Student: The target is an antibiotic biosynthesis monooxygenase from an unclassified Anderseniella, or one domain of it: MFVVTAEFRLKPDMLNAFMPLMLIQAEKSLSNEPGCLVFDVCIEHDDSEDVVFLYEVYQDEAAFALHMETPHYLAFSETTSELVAAKSVRRYDRILPQTGPLQ

The starting binder is a nanobody, numbered sequentially along its chain: EVQLVESGGGLVQAGGSLRLSCAASGFTFPILGKTWYRQAPGKEREWVAAILDSGRTNYADSVKGRFTISRDNSKNTVYLQMNSLKPEDTAVYYCNVITIDPSLIITNYWGQGTQVTVSS

Predicted structure:
């Protein structure tokens, strides 16, 4: 399994504009990408409204590459670019569990 | 051409309930989601609840367990059931619709809002 984490540090007061767009993108990835197995959207626990964290699991690295070419990813990325102050993305190979949740 | 008309606002005592409606018409592009926002005097407009084209719902933490978003696609109407209302829920509530066109441009449409006032 190929794991991707993303952290969006938003510009001030942009969380409310960002969240519905993020929720739409997460839903589209889960519905329309067979290779997207997990797409969790998280906000910081301690009253921060400026950071959104994603935990994504893909079947393999090729599935993540296809994700980045989808219309819903491209529309999300373009629309939200002015809301984000900084974005970081990290990639991992998942060691445990070795396979996803039950198929 | 696009119209979003909110209704159902009013004055209610704390602990009470209200049901907001938003009638949507005139859309030519696919709707990705329908959302309720609110804005209290002197504050930024904040996201409250969303219903996605799949029918899945999401809520801001401040309203989880108290508010329920739903829709009737045959009437192009989205609803917000607000229970256990608190004075901090006092705001103008706005209906929002998000569309995507063939060029992948996302557009937000807004209603004029309906006032909700929760008295202590």
């Amino acid at each position: 399994m190929f794991v991707v984490t993303a952290e969006f540090r938003l510009k001030p007061d942009m969380l409310n504009a960002f969240m519905p767009l993020m929720l739409i993108q997460a839903e589209k990835s889960l519905s329309n990408e067979p290779g997207c197995l997990v797409f969790d959207v998280c906000i910081e626990h301690d009253d921060s409204e400026d950071v959104v964290f994603l935990y994504e699991v893909y079947q393999d690295e090729a599935a993540f590459a296809l994700h980045m070419e989808t219309p819903h990813y491209l529309a999300f990325s373009e629309t939200t670019s002015e809301l984000v102050a900084a974005k970081s993305v990290r990639r991992y190979d998942r060691i445990l569990p070795q396979t996803g949740p039950l198929q | 051409e696009v119209q979003l008309v909110e209704s159902g606002g009013g004055l209610v005592q704390a602990g009470g309930s209200l049901r907001l409606s938003c009638a949507a018409s005139g859309f030519t592009f696919p709707i990705l989601g329908k959302t309720w926002y609110r804005q209290a005097p002197g504050k930024e407009r904040e996201w409250v609840a969303a219903i996605l084209d799949s029918g899945r719902t999401n809520y801001a933490d401040s309203v989880k367990g108290r508010f329920t978003i739903s829709r009737d696609n045959s009437k192009n109407t989205v609803y917000l059931q607000m229970n256990s209302l608190k004075p901090e829920d006092t705001a103008v509530y706005y209906c929002n619709v998000i569309t995507i066109d063939p060029s992948l441009i996302i557009t937000n449409y807004w209603g004029q809002g309906t006032q909700v006032t929760v008295s202590s």

Tutor: All structures and binding effects here are computed predictions, with no experimental measurement behind them.

Student: The first mutant has isoleucine in place of Leu52, in the binder's CDR2. The leucine rests against the target's Ile24 and Glu27. What happens?

Tutor: Predicted binding is much weaker, and no reliable pose emerges. Isoleucine is just as greasy but branches closer to the backbone, so shape probably matters here. The starting design remains our reference.

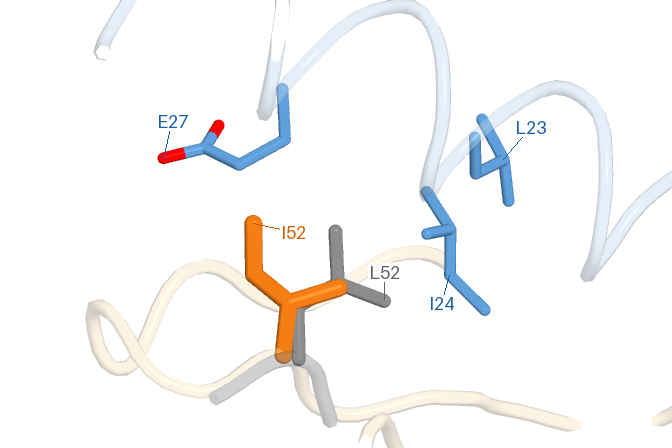
Isoleucine in place of Leu52, overlaid on the reference near the target's Leu23, Ile24 and Glu27; close-ups show old side chains gray, new ones orange and target residues blue. Dashes in these pictures mark polar contacts in a single prediction; the text goes by what most predictions agree on, which may be fewer bonds.

Student: What about threonine in place of Ile106? That CDR3 residue packs against the target's Leu21, Ala75 and Thr79.

Tutor: The change is predicted to be very harmful, leaving the placement uncertain. Threonine is smaller and brings a hydroxyl to a largely nonpolar patch, which likely spoils the packing.

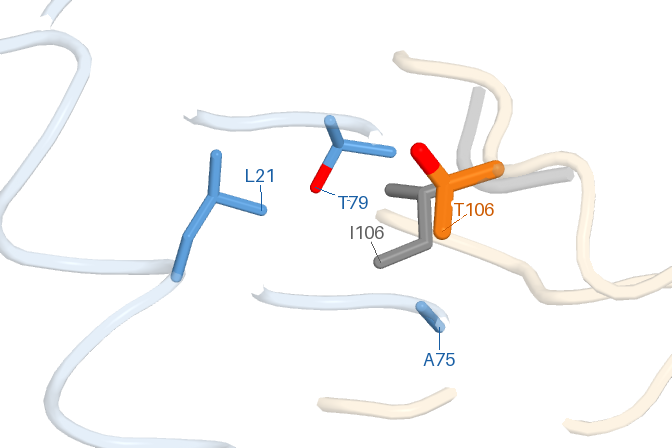
Threonine in place of Ile106, with the target's Leu21, Ala75 and Thr79.

Student: And valine in place of Leu52, against the target's Ile24 and Glu27?

Tutor: This mutant is expected to be a far weaker binder, with no dependable pose. Valine branches early, like isoleucine, and is shorter, so it may not reach across the target's helix as leucine does.

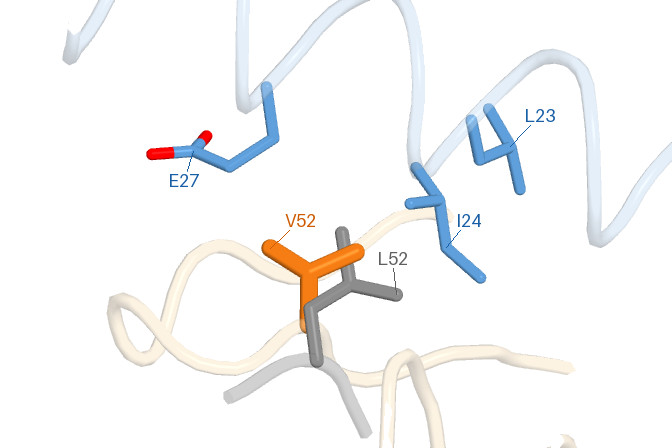
Valine in place of Leu52, with the target's Leu23, Ile24 and Glu27.

Student: Suppose we put asparagine in place of Phe29, a CDR1 residue with no lasting contact with the target.

Tutor: That is predicted to be helpful, and the mutant becomes the reference. Asparagine makes no steady contact either, so the interface doesn't explain the gain. An effect on the loop's shape is one possibility.

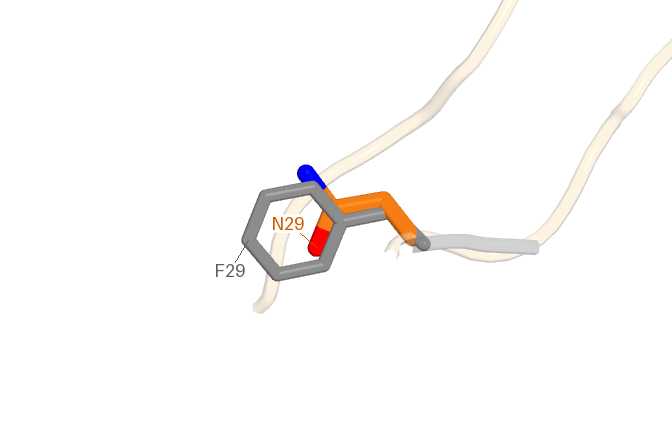
Asparagine in place of Phe29, with no target residue near enough to draw.

Student: How does aspartate in place of Arg56 fare? In the reference, this CDR2 arginine only grazes the target's Glu27 and Leu30.

Tutor: Predicted binding is far weaker, and the complex cannot be placed with confidence. Arginine formed a salt bridge with that glutamate in the starting design, so its positive charge may matter even when contact is light. Aspartate removes that charge and could add repulsion.

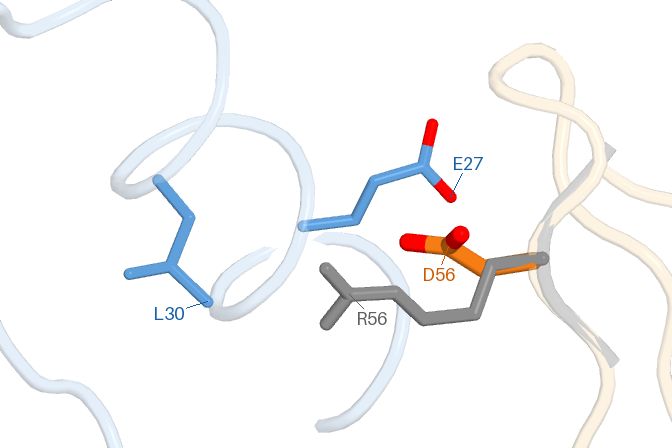
Aspartate in place of Arg56, overlaid on the reference near the target's Glu27 and Leu30.

Student: In CDR3, Thr99 has no steady contact with the target. What does arginine in its place do?

Tutor: It is predicted to be very harmful, and no trustworthy pose results. The contacts offer no explanation, though a long, charged side chain might disturb the loop that presents the binder's Ile98 and Ile106.

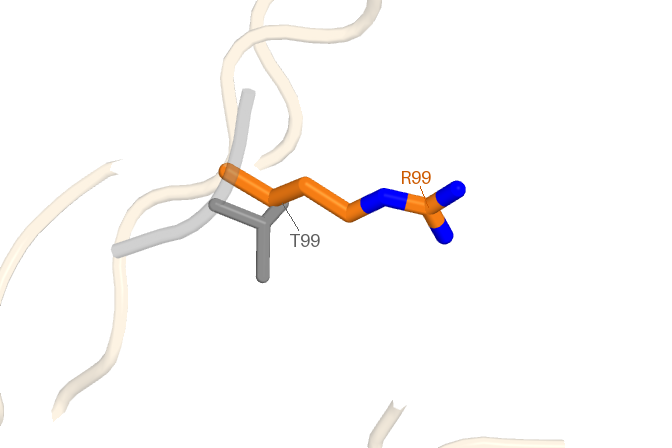
Arginine in place of Thr99, overlaid on the reference, with no target residue near enough to draw.

Student: Take aspartate in place of Leu52, which now packs on the target's Leu23 as well as Ile24 and Glu27.

Tutor: We expect a much weaker binder, without a settled pose. Aspartate gives up the nonpolar surface and would put a negative charge beside the target's glutamate; both probably count against it.

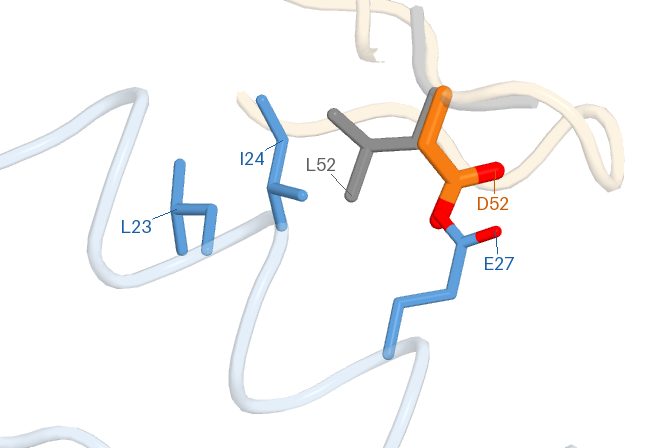
Aspartate in place of Leu52, overlaid on the reference near the target's Leu23, Ile24 and Glu27.

Student: What of threonine in place of Ser54? This CDR2 serine lies against the target's Glu27, with hydrogen bonds that include one through the backbone.

Tutor: The change is predicted to be harmless but no improvement, so serine stays. Threonine loses the backbone bond yet still touches the glutamate and hydrogen-bonds to it. The shared hydroxyl seems to be enough.

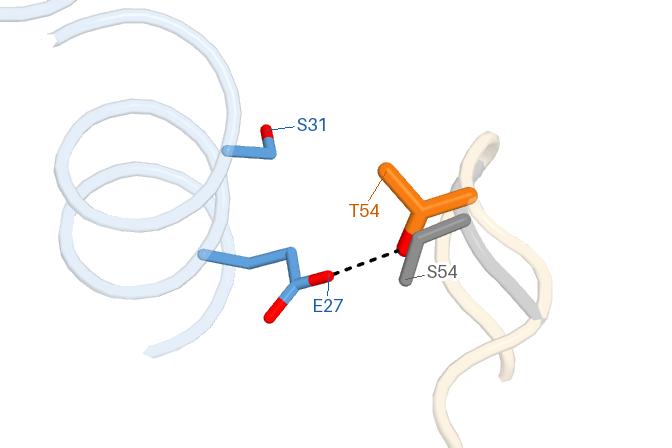
Threonine in place of Ser54, with the target's Glu27 and Ser31.

Student: And asparagine in place of Leu52, on the target's Leu23, Ile24 and Glu27?

Tutor: Predicted binding is weaker. The binder adopts a different pose, in which Asn52 hydrogen-bonds to the target's Asp13. Asparagine is close to leucine in outline but polar, suggesting that the original site needs nonpolar character as well as shape.

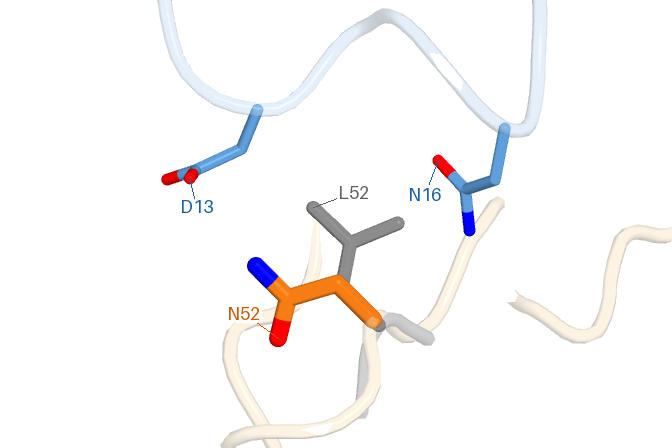
Asparagine in place of Leu52, with the reference binder overlaid and the target's Asp13 and Asn16 drawn.

Student: Asn58, in CDR2, leans on the target's Leu23. What about histidine in its place?

Tutor: This mutant is expected to be a stronger binder and takes over as the reference. Histidine touches the same leucine, while the binder's Ser54 stops packing against the target's Glu27. A flat ring plausibly covers leucine better than a small polar amide does.

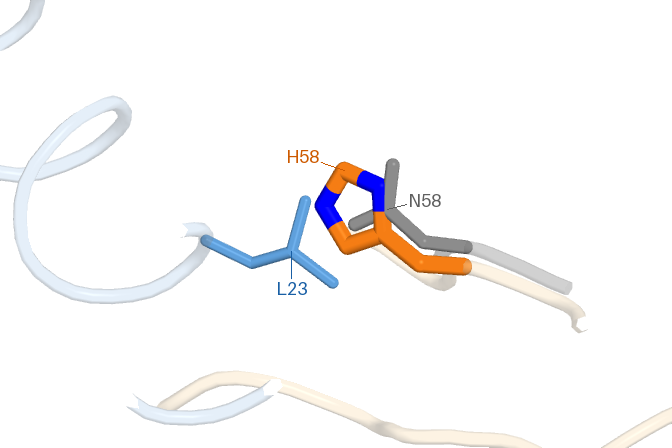
Histidine in place of Asn58, with the target's Leu23.

Student: How about valine in place of Ile98, which packs from CDR3 onto the target's Leu21 and Ile24?

Tutor: That is predicted to be harmful. Valine keeps both partners, and the binder's Ser54 packs on the target's Glu27 again, but the binder's Ile106 loses the target's Leu21. Removing one carbon may loosen the whole hydrophobic cluster.

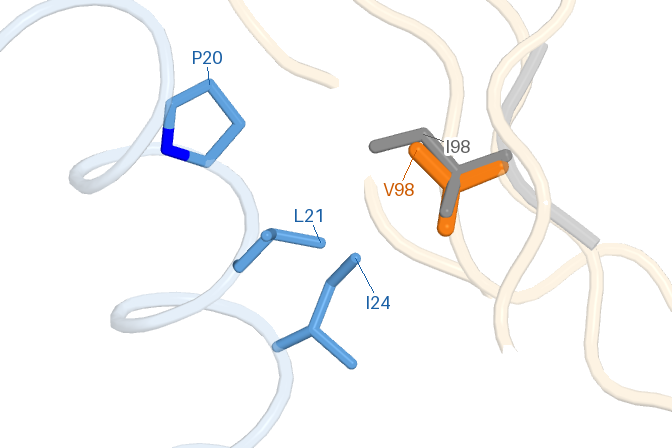
Valine in place of Ile98, with the target's Pro20, Leu21 and Ile24.

Student: What follows from tyrosine in place of Arg56, which just brushes the target's Glu27?

Tutor: Much weaker predicted binding, with no credible pose. Tyrosine is neutral, so repulsion cannot be the whole story at this position. Like aspartate, it lacks arginine's flexible reach and positive charge, which likely suit the glutamate.

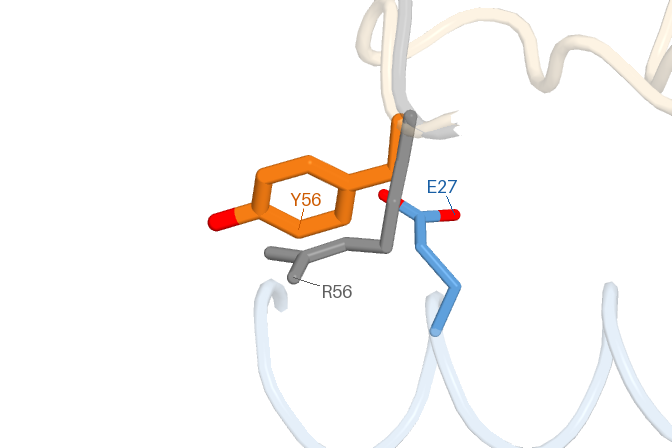
Tyrosine in place of Arg56, with the target's Glu27.

Student: Consider alanine in place of Gly33, in CDR1. The glycine hardly reaches the target's Ile24.

Tutor: Predicted binding is stronger, making this the new reference. Alanine packs on that isoleucine, and the binder's Leu104 gains contact with the target's Leu74. The added methyl probably fills a small gap, and it may also steady the backbone.

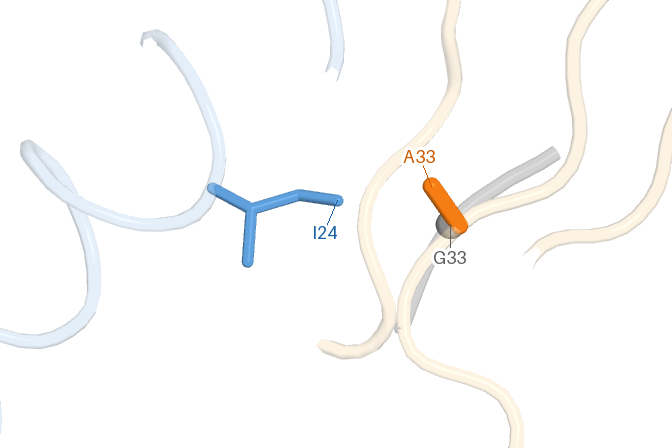
Alanine in place of Gly33, with the target's Ile24.

Student: And glutamate in place of Asp53, a CDR2 residue in only faint contact with the target's Glu27 and Lys28?

Tutor: Predicted binding is about the same, so aspartate stays. The longer side chain forms a salt bridge with Lys28. The binder's Leu52 also picks up the target's Leu23, and its Ser54 gains a backbone hydrogen bond with Glu27, but its Leu104 loses the target's Leu74. These shifts may cancel, and exposed salt bridges often add little.

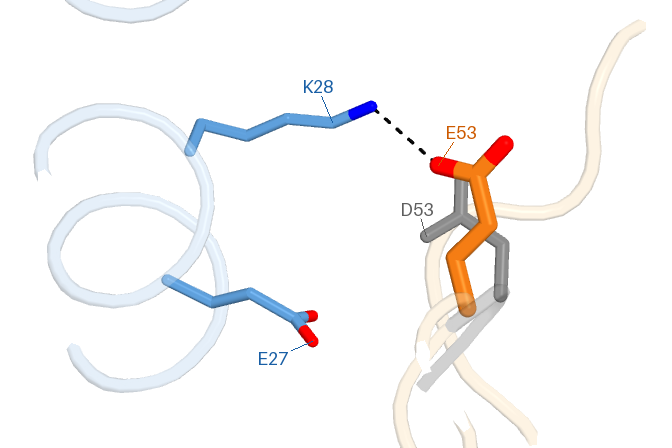
Glutamate in place of Asp53, with the target's Glu27 and Lys28.

Student: What about tyrosine in place of Leu52, which here lies on the target's Ile24 and Glu27?

Tutor: It is predicted to be very harmful, and the pose becomes uncertain. A large, rigid ring presumably cannot fit the space that leucine occupies.

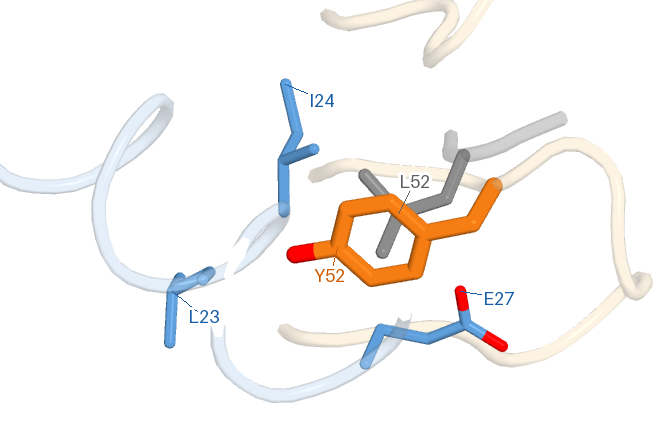
Tyrosine in place of Leu52, with the target's Leu23, Ile24 and Glu27.

Student: The binder's Thr35, in CDR1, just skims the target's Pro20. How does lysine in its place do?

Tutor: This mutant is expected to be a much weaker binder, with no convincing placement. Light contact need not mean spare room: lysine may crowd the proline or bury a charge without a partner.

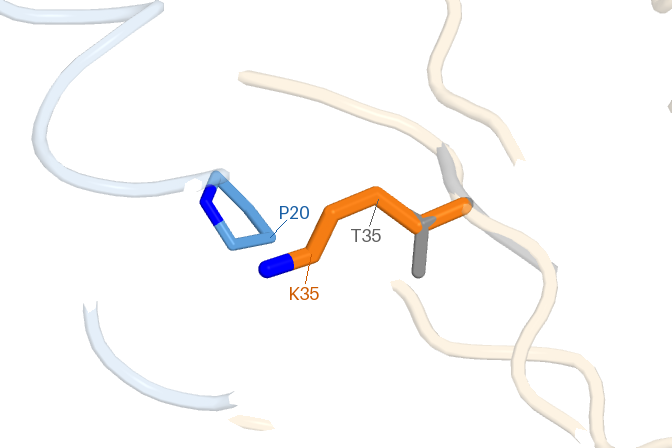
Lysine in place of Thr35, overlaid on the reference near the target's Pro20.

Student: And arginine in place of Leu52, beside the target's Ile24 and Glu27?

Tutor: Predicted binding is far weaker, and no reliable pose is found. Arginine could in principle pair with glutamate, but that apparently cannot replace leucine's compact, nonpolar fit.

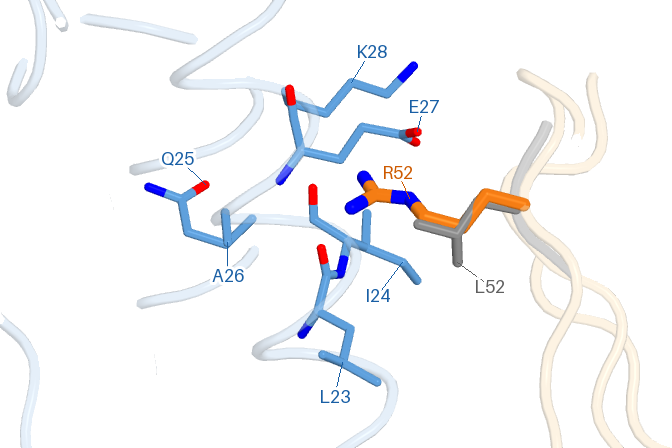
Arginine in place of Leu52, overlaid on the reference near the target's Leu23 through Lys28.

Student: What does leucine in place of Ile100 do? That CDR3 residue scarcely touches the target's Ala75.

Tutor: It is predicted to be harmless, with no clear gain, so isoleucine stays. Leucine's contact is equally light, though the binder's Ile98 regains packing on the target's Leu21. Branching probably matters little at the rim of the interface.

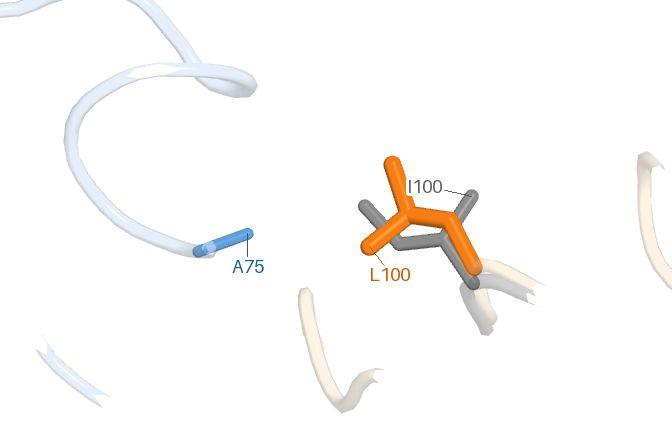
Leucine in place of Ile100, with the target's Ala75.

Student: Which design comes out best overall?

Tutor: The one carrying Asn29, Ala33 and His58. Its modelled interface is confident, and it is expected to be a much stronger binder than the starting design: EVQLVESGGGLVQAGGSLRLSCAASGFTNPILAKTWYRQAPGKEREWVAAILDSGRTHYADSVKGRFTISRDNSKNTVYLQMNSLKPEDTAVYYCNVITIDPSLIITNYWGQGTQVTVSS

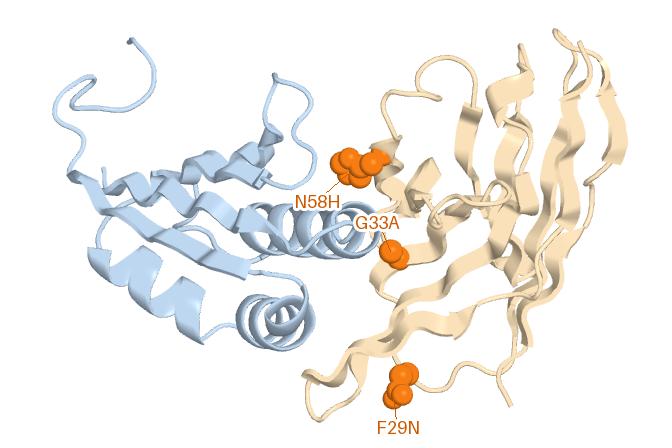
The final complex, with the target pale blue, the binder pale orange and the changed side chains as orange spheres.

Student: So what does this target want from a binder?

Tutor: The predictions favor closely fitted nonpolar side chains against its helices. The target's Ile24 is central, met by the binder's Leu32, Ala33, Leu52 and Ile98. Position 52 favors leucine over every alternative tried, 33 favors alanine over glycine, and 98 favors isoleucine over valine. The binder's His58 covers the target's Leu23, its Ile106 lies on Leu21, Ala75 and Thr79, and its Leu104 reaches Pro71 and Leu74.

Around that core, the target's Glu27 is best served by a small hydroxyl at binder position 54 and arginine at 56. The framework's Tyr37 and Trp47 hydrogen-bond to the target's Asn16, with the tryptophan also covering Pro20 and Leu23, though neither was varied.

The predictions tolerate conservative changes at binder positions 53, 54 and 100, and prefer asparagine at 29 for reasons the contacts don't reveal. They disfavor reshaping Leu52, shrinking Ile98 or Ile106, giving up Arg56, and putting long, positively charged side chains at 35 or 99.